# Side-chain changes in a minibinder against protocadherin gamma-A7

A proline, close to an arginine and a phenylalanine, marks the modelled binding site on this cadherin domain of human protocadherin gamma-A7. The binder is a 71-residue helical miniprotein. All structures and binding effects described here come from computation, and none has been measured.

Target sequence: LTEEINVKIMENTAPGVRFPLSEAGDPDVGTNSLQSYQLSPNRHFSLAVQSGDDETKYPELVLERVLDREEERVHHLVLTASDGGDPPRSSTAHIQVTVVDVNDHTPVF

Starting binder: SKYLKYLIRRIEEFYQQYEELIKKDPGQAKLYLMQIKLWVETAIQQMPPEEAAQLQQYAEFFEKLIEELQS

Structure prediction before any mutation:
């Protein structure tokens, strides 16, 4: 099952900010031996993994570079989760990052 | 659910980071809080209503804080 994860990020967001990915798009739910997550090649994001209370690993998107809405308004990323089974199993989720203009947030006048 | 519990913990951790940032750089802290709120609102749209209700309280709290920073 291919899931789509939607994330909205303001274009002036500082690098280092983390974005937990939604459960609906988490490809690793239900496996007991997760080995890795992989994020498709890109210049703006990296992947971090956080552990929950009970061994569950949750992927998070990390902003590495300031976004420029005029350069690229929507970023399409692919997240792949793989377990260590024999044979190994993997699944994918599609991440759509929409860059939001700060002024779209209704400036006061 | 344990995913919802995880999200709430992370939201609270992000808020603690905001509380440290506001002491050093109020302008950046406001922007960070706005981004946290946007993320929470976007997550709410992608989850079942029972779980969304718990996150909605955080979104409302952040909205009030943002309004206070503008005054």
């Amino acid at each position: 099952l291919t899931e789509e994860i939607n994330v909205k990020i303001m274009e002036n967001t500082a690098p280092g900010v983390r974005f937990p990915l939604s459960e609906a798009g988490d490809p690793d739910v239900g496996t007991n031996s997760l080995q890795s997550y992989q994020l498709s090649p890109n210049r703006h994001f990296s992947l971090a993994v956080q552990s929950g209370d009970d061994e569950t690993k949750y992927p998070e998107l990390v902003l590495e570079r300031v976004l420029d809405r005029e350069e690229e308004r929507v970023h399409h990323l692919v997240l792949t989760a793989s377990d260590g089974g024999d044979p190994p199993r993997s699944s994918t989720a599609h991440i759509q990052v929409t860059v939001v203009d700060v002024n779209d947030h209704t400036p006061v006048f | 659910s344990k995913y919802l519990k995880y999200l709430i913990r992370r939201i609270e951790e992000f808020y603690q980071q905001y509380e440290e940032l506001i002491k050093k750089d109020p302008g950046q802290a406001k922007l960070y809080l706005m981004q946290i709120k946007l993320w929470v609102e976007t997550a709410i749209q992608q989850m079942p209503p029972e779980e969304a209700a718990q996150l909605q309280q955080y979104a409302e709290f952040f909205e009030k804080l943002i309004e206070e920073l503008q005054s």

Binder helix 1 lies against target Pro20, Gln50, Tyr58 and Glu60, while helix 2 runs along target residues 6 to 13 and also reaches Phe19 and Pro20. Each variant is built on and compared with the current lead, initially the starting binder. All mutations are in the binder.

## Lys2→Ser, Tyr3→Phe and Ser71→Asn

Lys2 forms a salt bridge with target Asp54. Tyr3 packs against target Ser22, Glu23 and Tyr58 and hydrogen-bonds to the backbone of residues 21 to 23, while Ser71 has no stable partner. The combination is predicted to be harmless, and the lead is unchanged. Ser2 hydrogen-bonds to Asp54, and Phe3 keeps the packing without the hydrogen bonds, suggesting that the ring matters more than its hydroxyl.

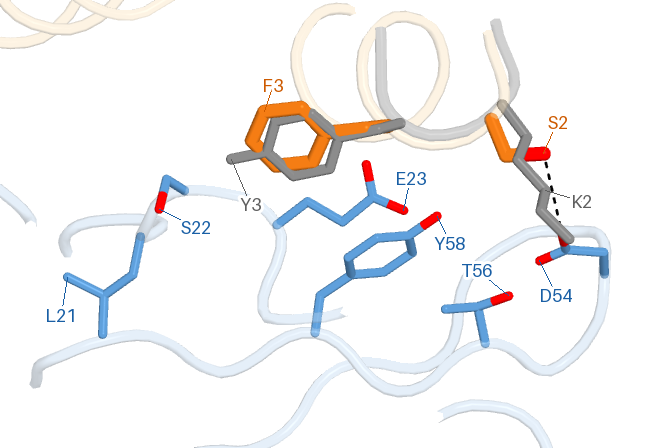
Tyr3→Phe and Lys2→Ser near target Ser22, Glu23, Asp54 and Tyr58, with old side chains gray, new ones orange and target residues blue. In every panel, a dashed line is a polar contact in that particular model; the text counts only contacts that most of the models share.

## Lys2→Pro, Leu31→Asn and Trp39→Met

Lys2 pairs with target Asp54, and Leu31 grazes target Met10. Trp39 rests on target Phe19 and Pro20 and hydrogen-bonds to the Pro20 backbone. This variant is predicted to bind better and becomes the current lead.

Pro2 gives up the salt bridge, Asn31 hydrogen-bonds to target Asn12, and Met39 retains contact with Pro20. Binder Tyr6 and Leu7 now also touch Pro20. The new polar pairing or closer packing around the proline could explain the gain, but no single mutation can be credited.

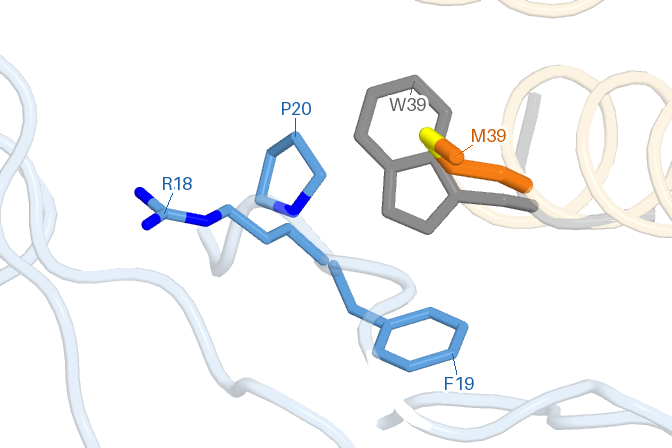
Trp39→Met beside target Arg18, Phe19 and Pro20.

## Phe14→Tyr

Phe14, in helix 1, lies against target Arg18 and Pro20. Adding a hydroxyl is strongly disfavored by the calculation. Tyr14 hydrogen-bonds to the Arg18 backbone and still touches Pro20, but binder Arg10, Met39 and Gln46 each lose an interaction. Accommodating the hydroxyl may shift both helices, at a cost greater than the new bond repays.

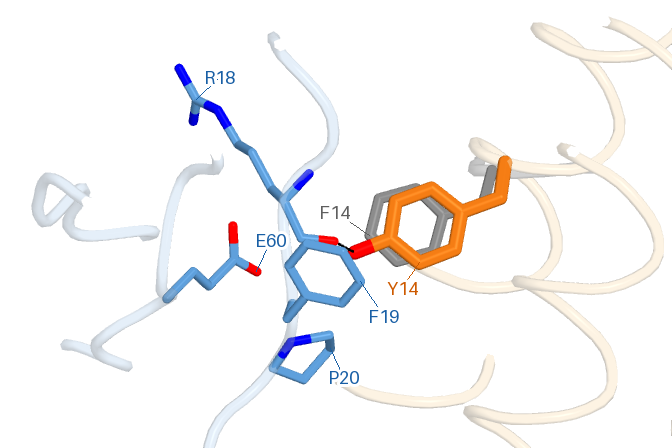
Phe14→Tyr with target Arg18, Phe19, Pro20 and Glu60.

## Leu38→Glu

Leu38, in helix 2, contacts target Lys8 and Val100. The glutamate variant is predicted to bind worse. Glu38 touches Lys8 without forming a salt bridge and loses Val100, while binder Met39 leaves Pro20. Despite the nearby positive charge, this spot probably suits a nonpolar group that covers the valine and the lysine's hydrocarbon stem.

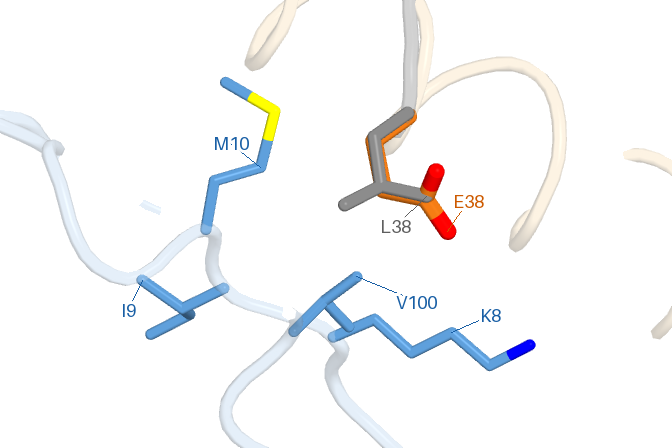
Leu38→Glu among target Lys8, Ile9, Met10 and Val100.

## Arg10→Lys

Arg10, in helix 1, forms a salt bridge with target Glu60 and packs against Gln50, close to the like-charged Arg18. Although it conserves charge, the mutation is computed to be highly unfavorable. Lys10 keeps the salt bridge but touches Pro20 instead of Gln50, and binder Arg9, Phe14 and Met39 each lose a contact. Charge alone appears insufficient, and arginine's reach and flat guanidinium group may be what fits here.

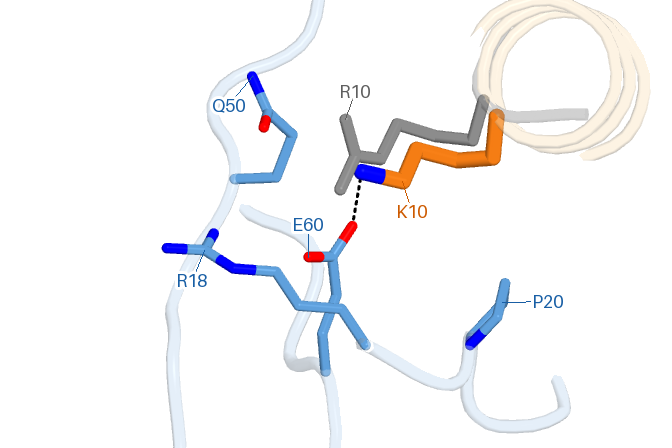
Arg10→Lys with target Arg18, Pro20, Gln50 and Glu60.

## Thr42→Leu

Thr42, in helix 2, only brushes target Asn6 and Lys8. Leucine here is predicted to be very harmful. It reaches target Val7, and helix 2 gains contacts with Met10, but binder Tyr6 and Leu7 lose Pro20 and Arg10 loses Gln50. The larger side chain plausibly tilts the binder, improving the fit of one helix at the other's expense.

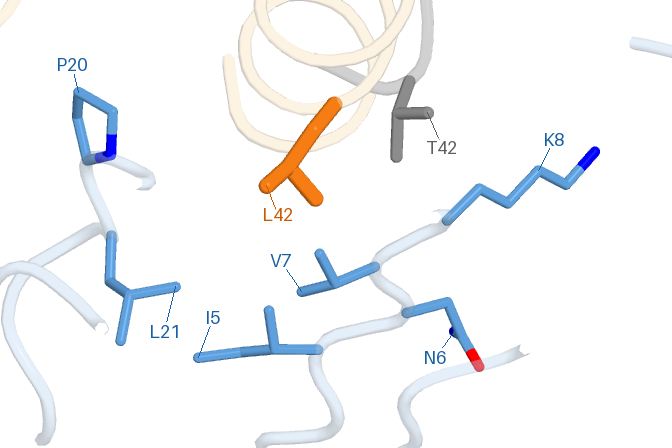
Thr42→Leu near target Asn6, Val7, Lys8 and Pro20.

## Pro48→His

Pro48 sits in a loop and makes no lasting target contact. The calculation is indifferent to the mutation, so the lead stands. His48 finds no partner either, consistent with a position outside the interface.

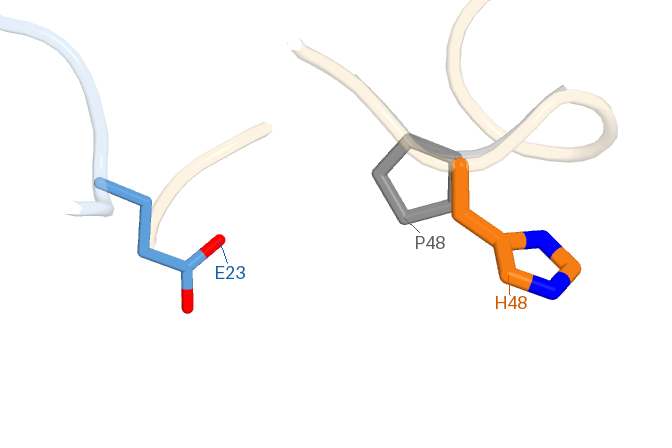
Pro48→His and target Glu23.

## Arg9→Asn

Arg9, in helix 1, hydrogen-bonds to the backbone of target Ser51. Predicted binding is essentially unchanged, and the mutation is not retained. The shorter Asn9 loses that bond and only skims target Asp53, so the bond probably contributes little.

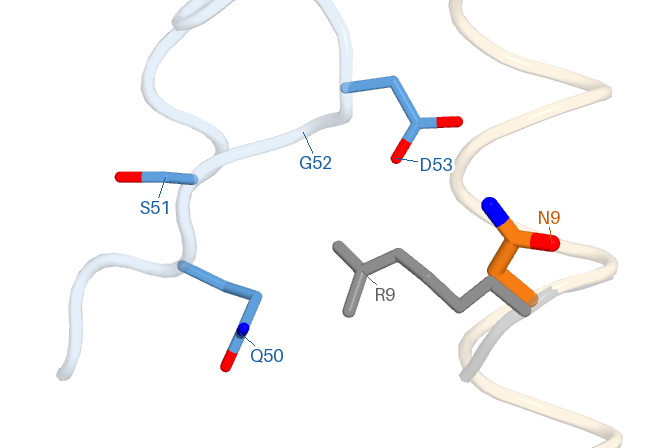
Arg9→Asn beside target Gln50, Ser51, Gly52 and Asp53.

## Arg9→Thr, Asn31→His and Gln35→His

Arg9 bonds to target Ser51, and Asn31 to target Asn12. Gln35, in helix 2, hydrogen-bonds to target Thr13 and the backbone of Lys8 and Met10, while packing against Ile9 and Phe19. The set is disfavored by the calculation.

All these hydrogen bonds disappear: Thr9 has no stable partner, His31 grazes Met10, and His35 rests on Val17 and Phe19. Since position 9 tolerates asparagine, the lost amides on helix 2 are the likelier cause, though neither is tested alone.

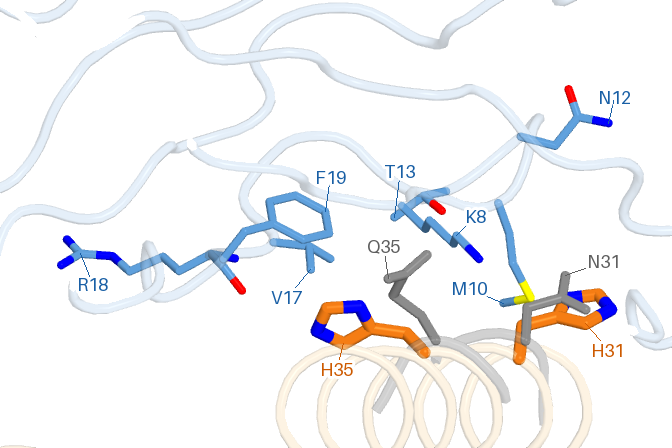
Gln35→His and Asn31→His near target Lys8, Met10, Asn12, Thr13, Val17 and Phe19.

## Tyr6→Ala, Leu7→Gly and Tyr32→Gln

Tyr6 packs against target Pro20, Gln50 and Tyr58 and hydrogen-bonds to Glu60. Leu7 touches target Pro20, and Tyr32 touches Val17. The variant is predicted to bind much worse. Ala6 keeps only Pro20, Gly7 scarcely reaches it, and Gln32 loses its partner. Reduced nonpolar packing is a likely cause, and glycine may also destabilize helix 1.

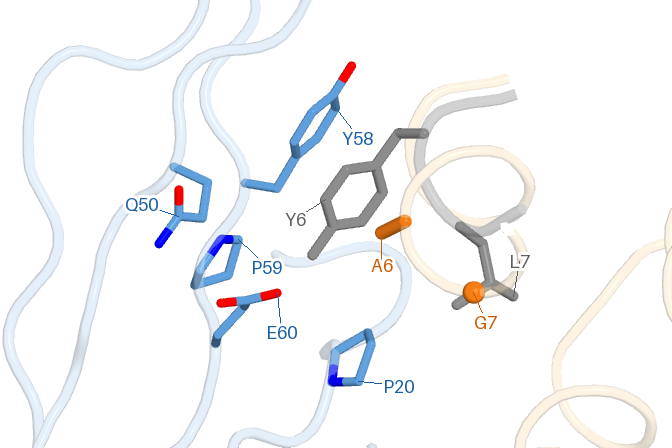
Tyr6→Ala and Leu7→Gly with target Pro20, Gln50, Tyr58 and Glu60.

## Ala43→Gln

Ala43, in helix 2, has no persistent contact with the target. This mutation is computed to be favorable and is carried into the current lead. Gln43 hydrogen-bonds to the backbone of target Pro20, as Trp39 does in the starting binder. Its length and amide apparently let it satisfy that backbone without displacing other contacts.

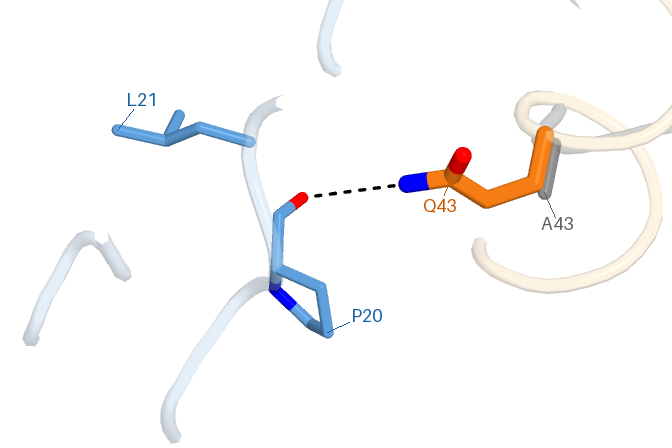
Ala43→Gln beside target Pro20 and Leu21.

## Leu7→Val, Arg10→Leu and Gln46→His

Leu7 contacts target Pro20, Arg10 engages Gln50 and Glu60, and Gln46 hydrogen-bonds to the backbone of target Asn6. Together the mutations are predicted to be severely harmful. Val7 loses the proline, Leu10 touches it in place of Gln50 and Glu60, and His46 moves to Glu23. Losing the arginine could suffice, given the lysine result, but the other mutations may contribute.

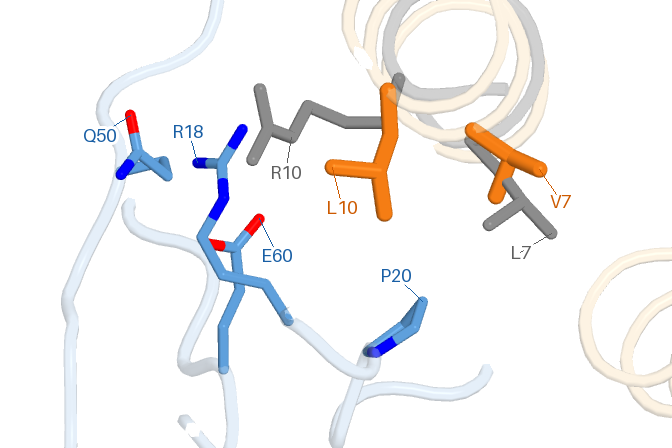
Arg10→Leu and Leu7→Val near target Arg18, Pro20, Gln50 and Glu60.

## Gln54→Arg, Gln70→Asn and Ser71→Asn

Binder Gln54 and Gln70, in helix 3, and the terminal Ser71 all lack stable target contacts. The changes are computed to be neutral and are not kept. None of the replacements engages the target, which probably explains the tolerance.

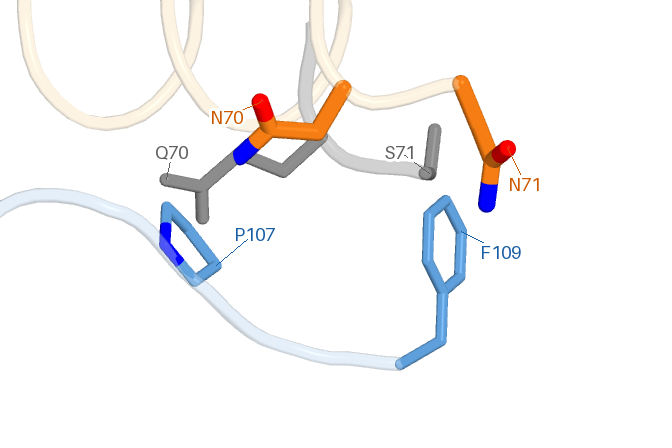
Gln70→Asn and Ser71→Asn with target Pro107 and Phe109.

## Gln17→Glu

Gln17 belongs to helix 1 but has no steady target partner. The added charge is predicted to be harmless, leaving the lead in place. Glu17 also stays clear of the target. A salt bridge appears elsewhere, between binder Lys5 and target Asp53, without evident benefit.

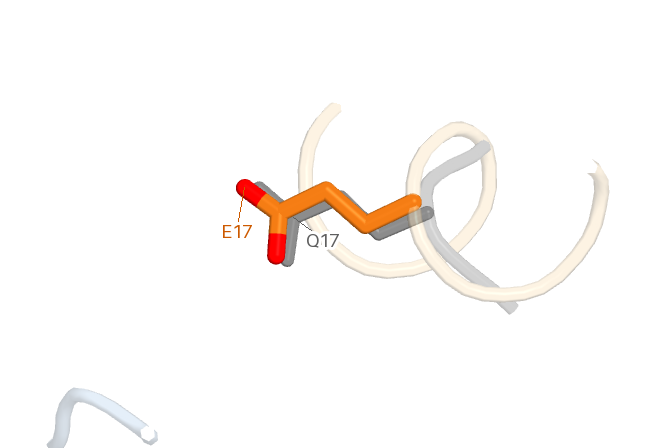
Gln17→Glu, with no target residue near enough to draw.

## Tyr6→Asn, Arg10→Met and Phe14→Trp

These helix 1 residues jointly cover target Arg18, Pro20, Gln50, Tyr58 and Glu60. Replacing all three is heavily disfavored by the calculation. Asn6 of the binder touches only Tyr58, Met10 packs against Arg18, Pro20 and Glu60 without a salt bridge, and Trp14 keeps only Pro20. Binder Met39 and Gln43 both lose Pro20, suggesting a disturbance that extends to helix 2 but cannot be assigned to one mutation.

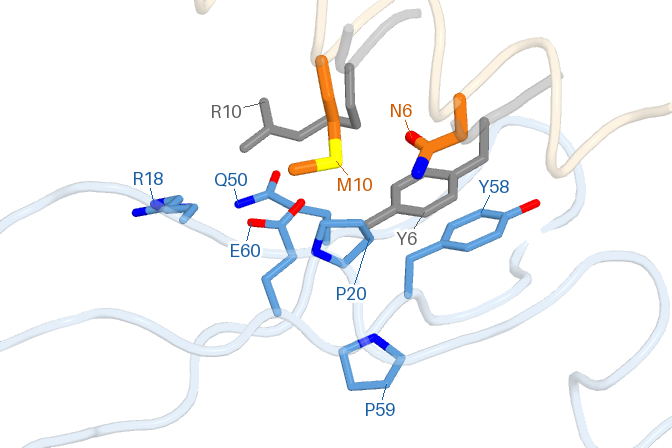
Arg10→Met and Tyr6→Asn among target Arg18, Pro20, Gln50, Tyr58 and Glu60.

## Ser71→Asn

Ser71 ends the chain without a lasting target contact. Alone, its mutation makes no appreciable difference to predicted binding and is not adopted. Asn71 likewise remains outside the interface.

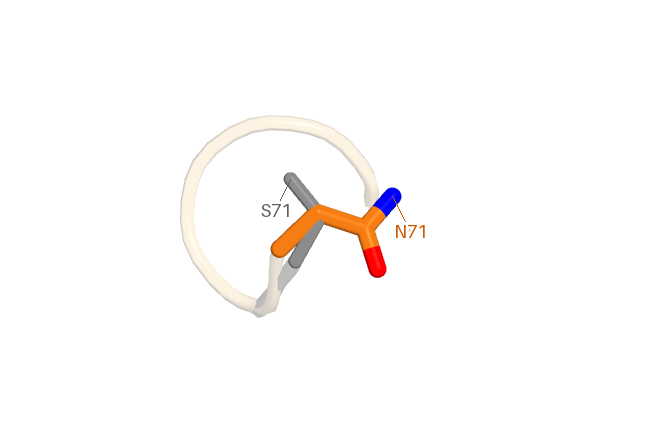
Ser71→Asn, with no target residue within drawing range.

## Arg10→Gly

Arg10 spans target Gln50 and Glu60 in the current lead. Without its side chain, the binder is predicted to bind far worse. Gly10 makes no stable contact, binder Phe14 and Gln43 lose Pro20, and Leu38 loses Val100. Glycine may weaken the helix, but every replacement tried here loses Gln50, suggesting that arginine helps position the binder by engaging Gln50 and Glu60 together.

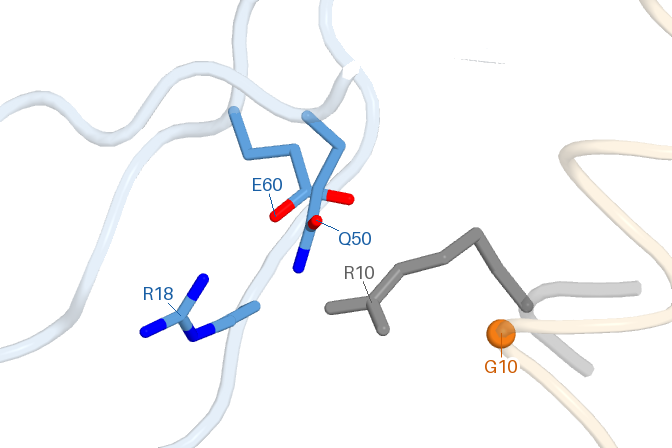
Arg10→Gly with target Arg18, Gln50 and Glu60.

## The resulting design

The best design overall carries Lys2→Pro, Leu31→Asn, Trp39→Met and Ala43→Gln. It is predicted to bind better than the starting binder, and its interface is modelled with confidence.

Final binder: SPYLKYLIRRIEEFYQQYEELIKKDPGQAKNYLMQIKLMVETQIQQMPPEEAAQLQQYAEFFEKLIEELQS

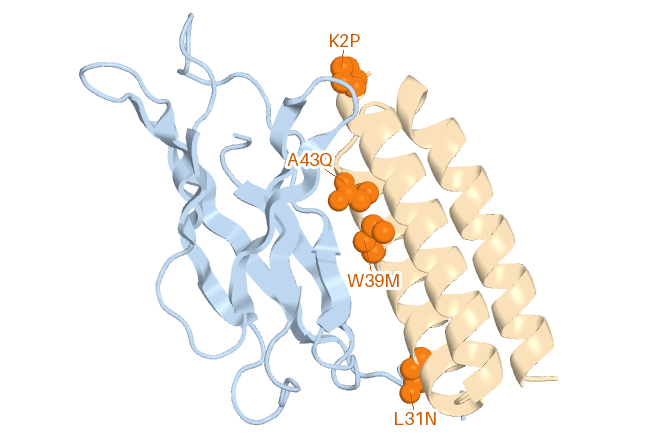
The final complex, with the target pale blue, the binder pale orange and side chains that differ from the start as orange spheres.

## What the predictions favor at this site

The predictions favor surrounding target Pro20 with nonpolar side chains from binder Tyr6, Leu7, Phe14 and Met39, while Gln43 hydrogen-bonds to its backbone. On helix 1, position 10 calls for arginine to reach target Gln50 and Glu60, and position 14 for phenylalanine over tyrosine. An aromatic ring at position 3 covers target Tyr58, with the hydroxyl apparently optional.

On helix 2, the calculations prefer nonpolar leucine at 38, against target Lys8 and Val100, and the compact threonine at 42. The amides of Asn31, Gln35 and Gln46 suit the target's polar groups between Asn6 and Thr13, although the evidence for them, as for Tyr6 and Leu7, comes from combined mutations.

Binder positions 9, 17, 48, 54, 70 and 71 tolerate the changes tested outside the disfavored combination. The changes to avoid are replacing Arg10, even with lysine, adding a hydroxyl at 14, negative charge at 38 or bulk at 42, and trimming the packing around Pro20. A new contact is generally a poor trade in these predictions when it displaces established ones.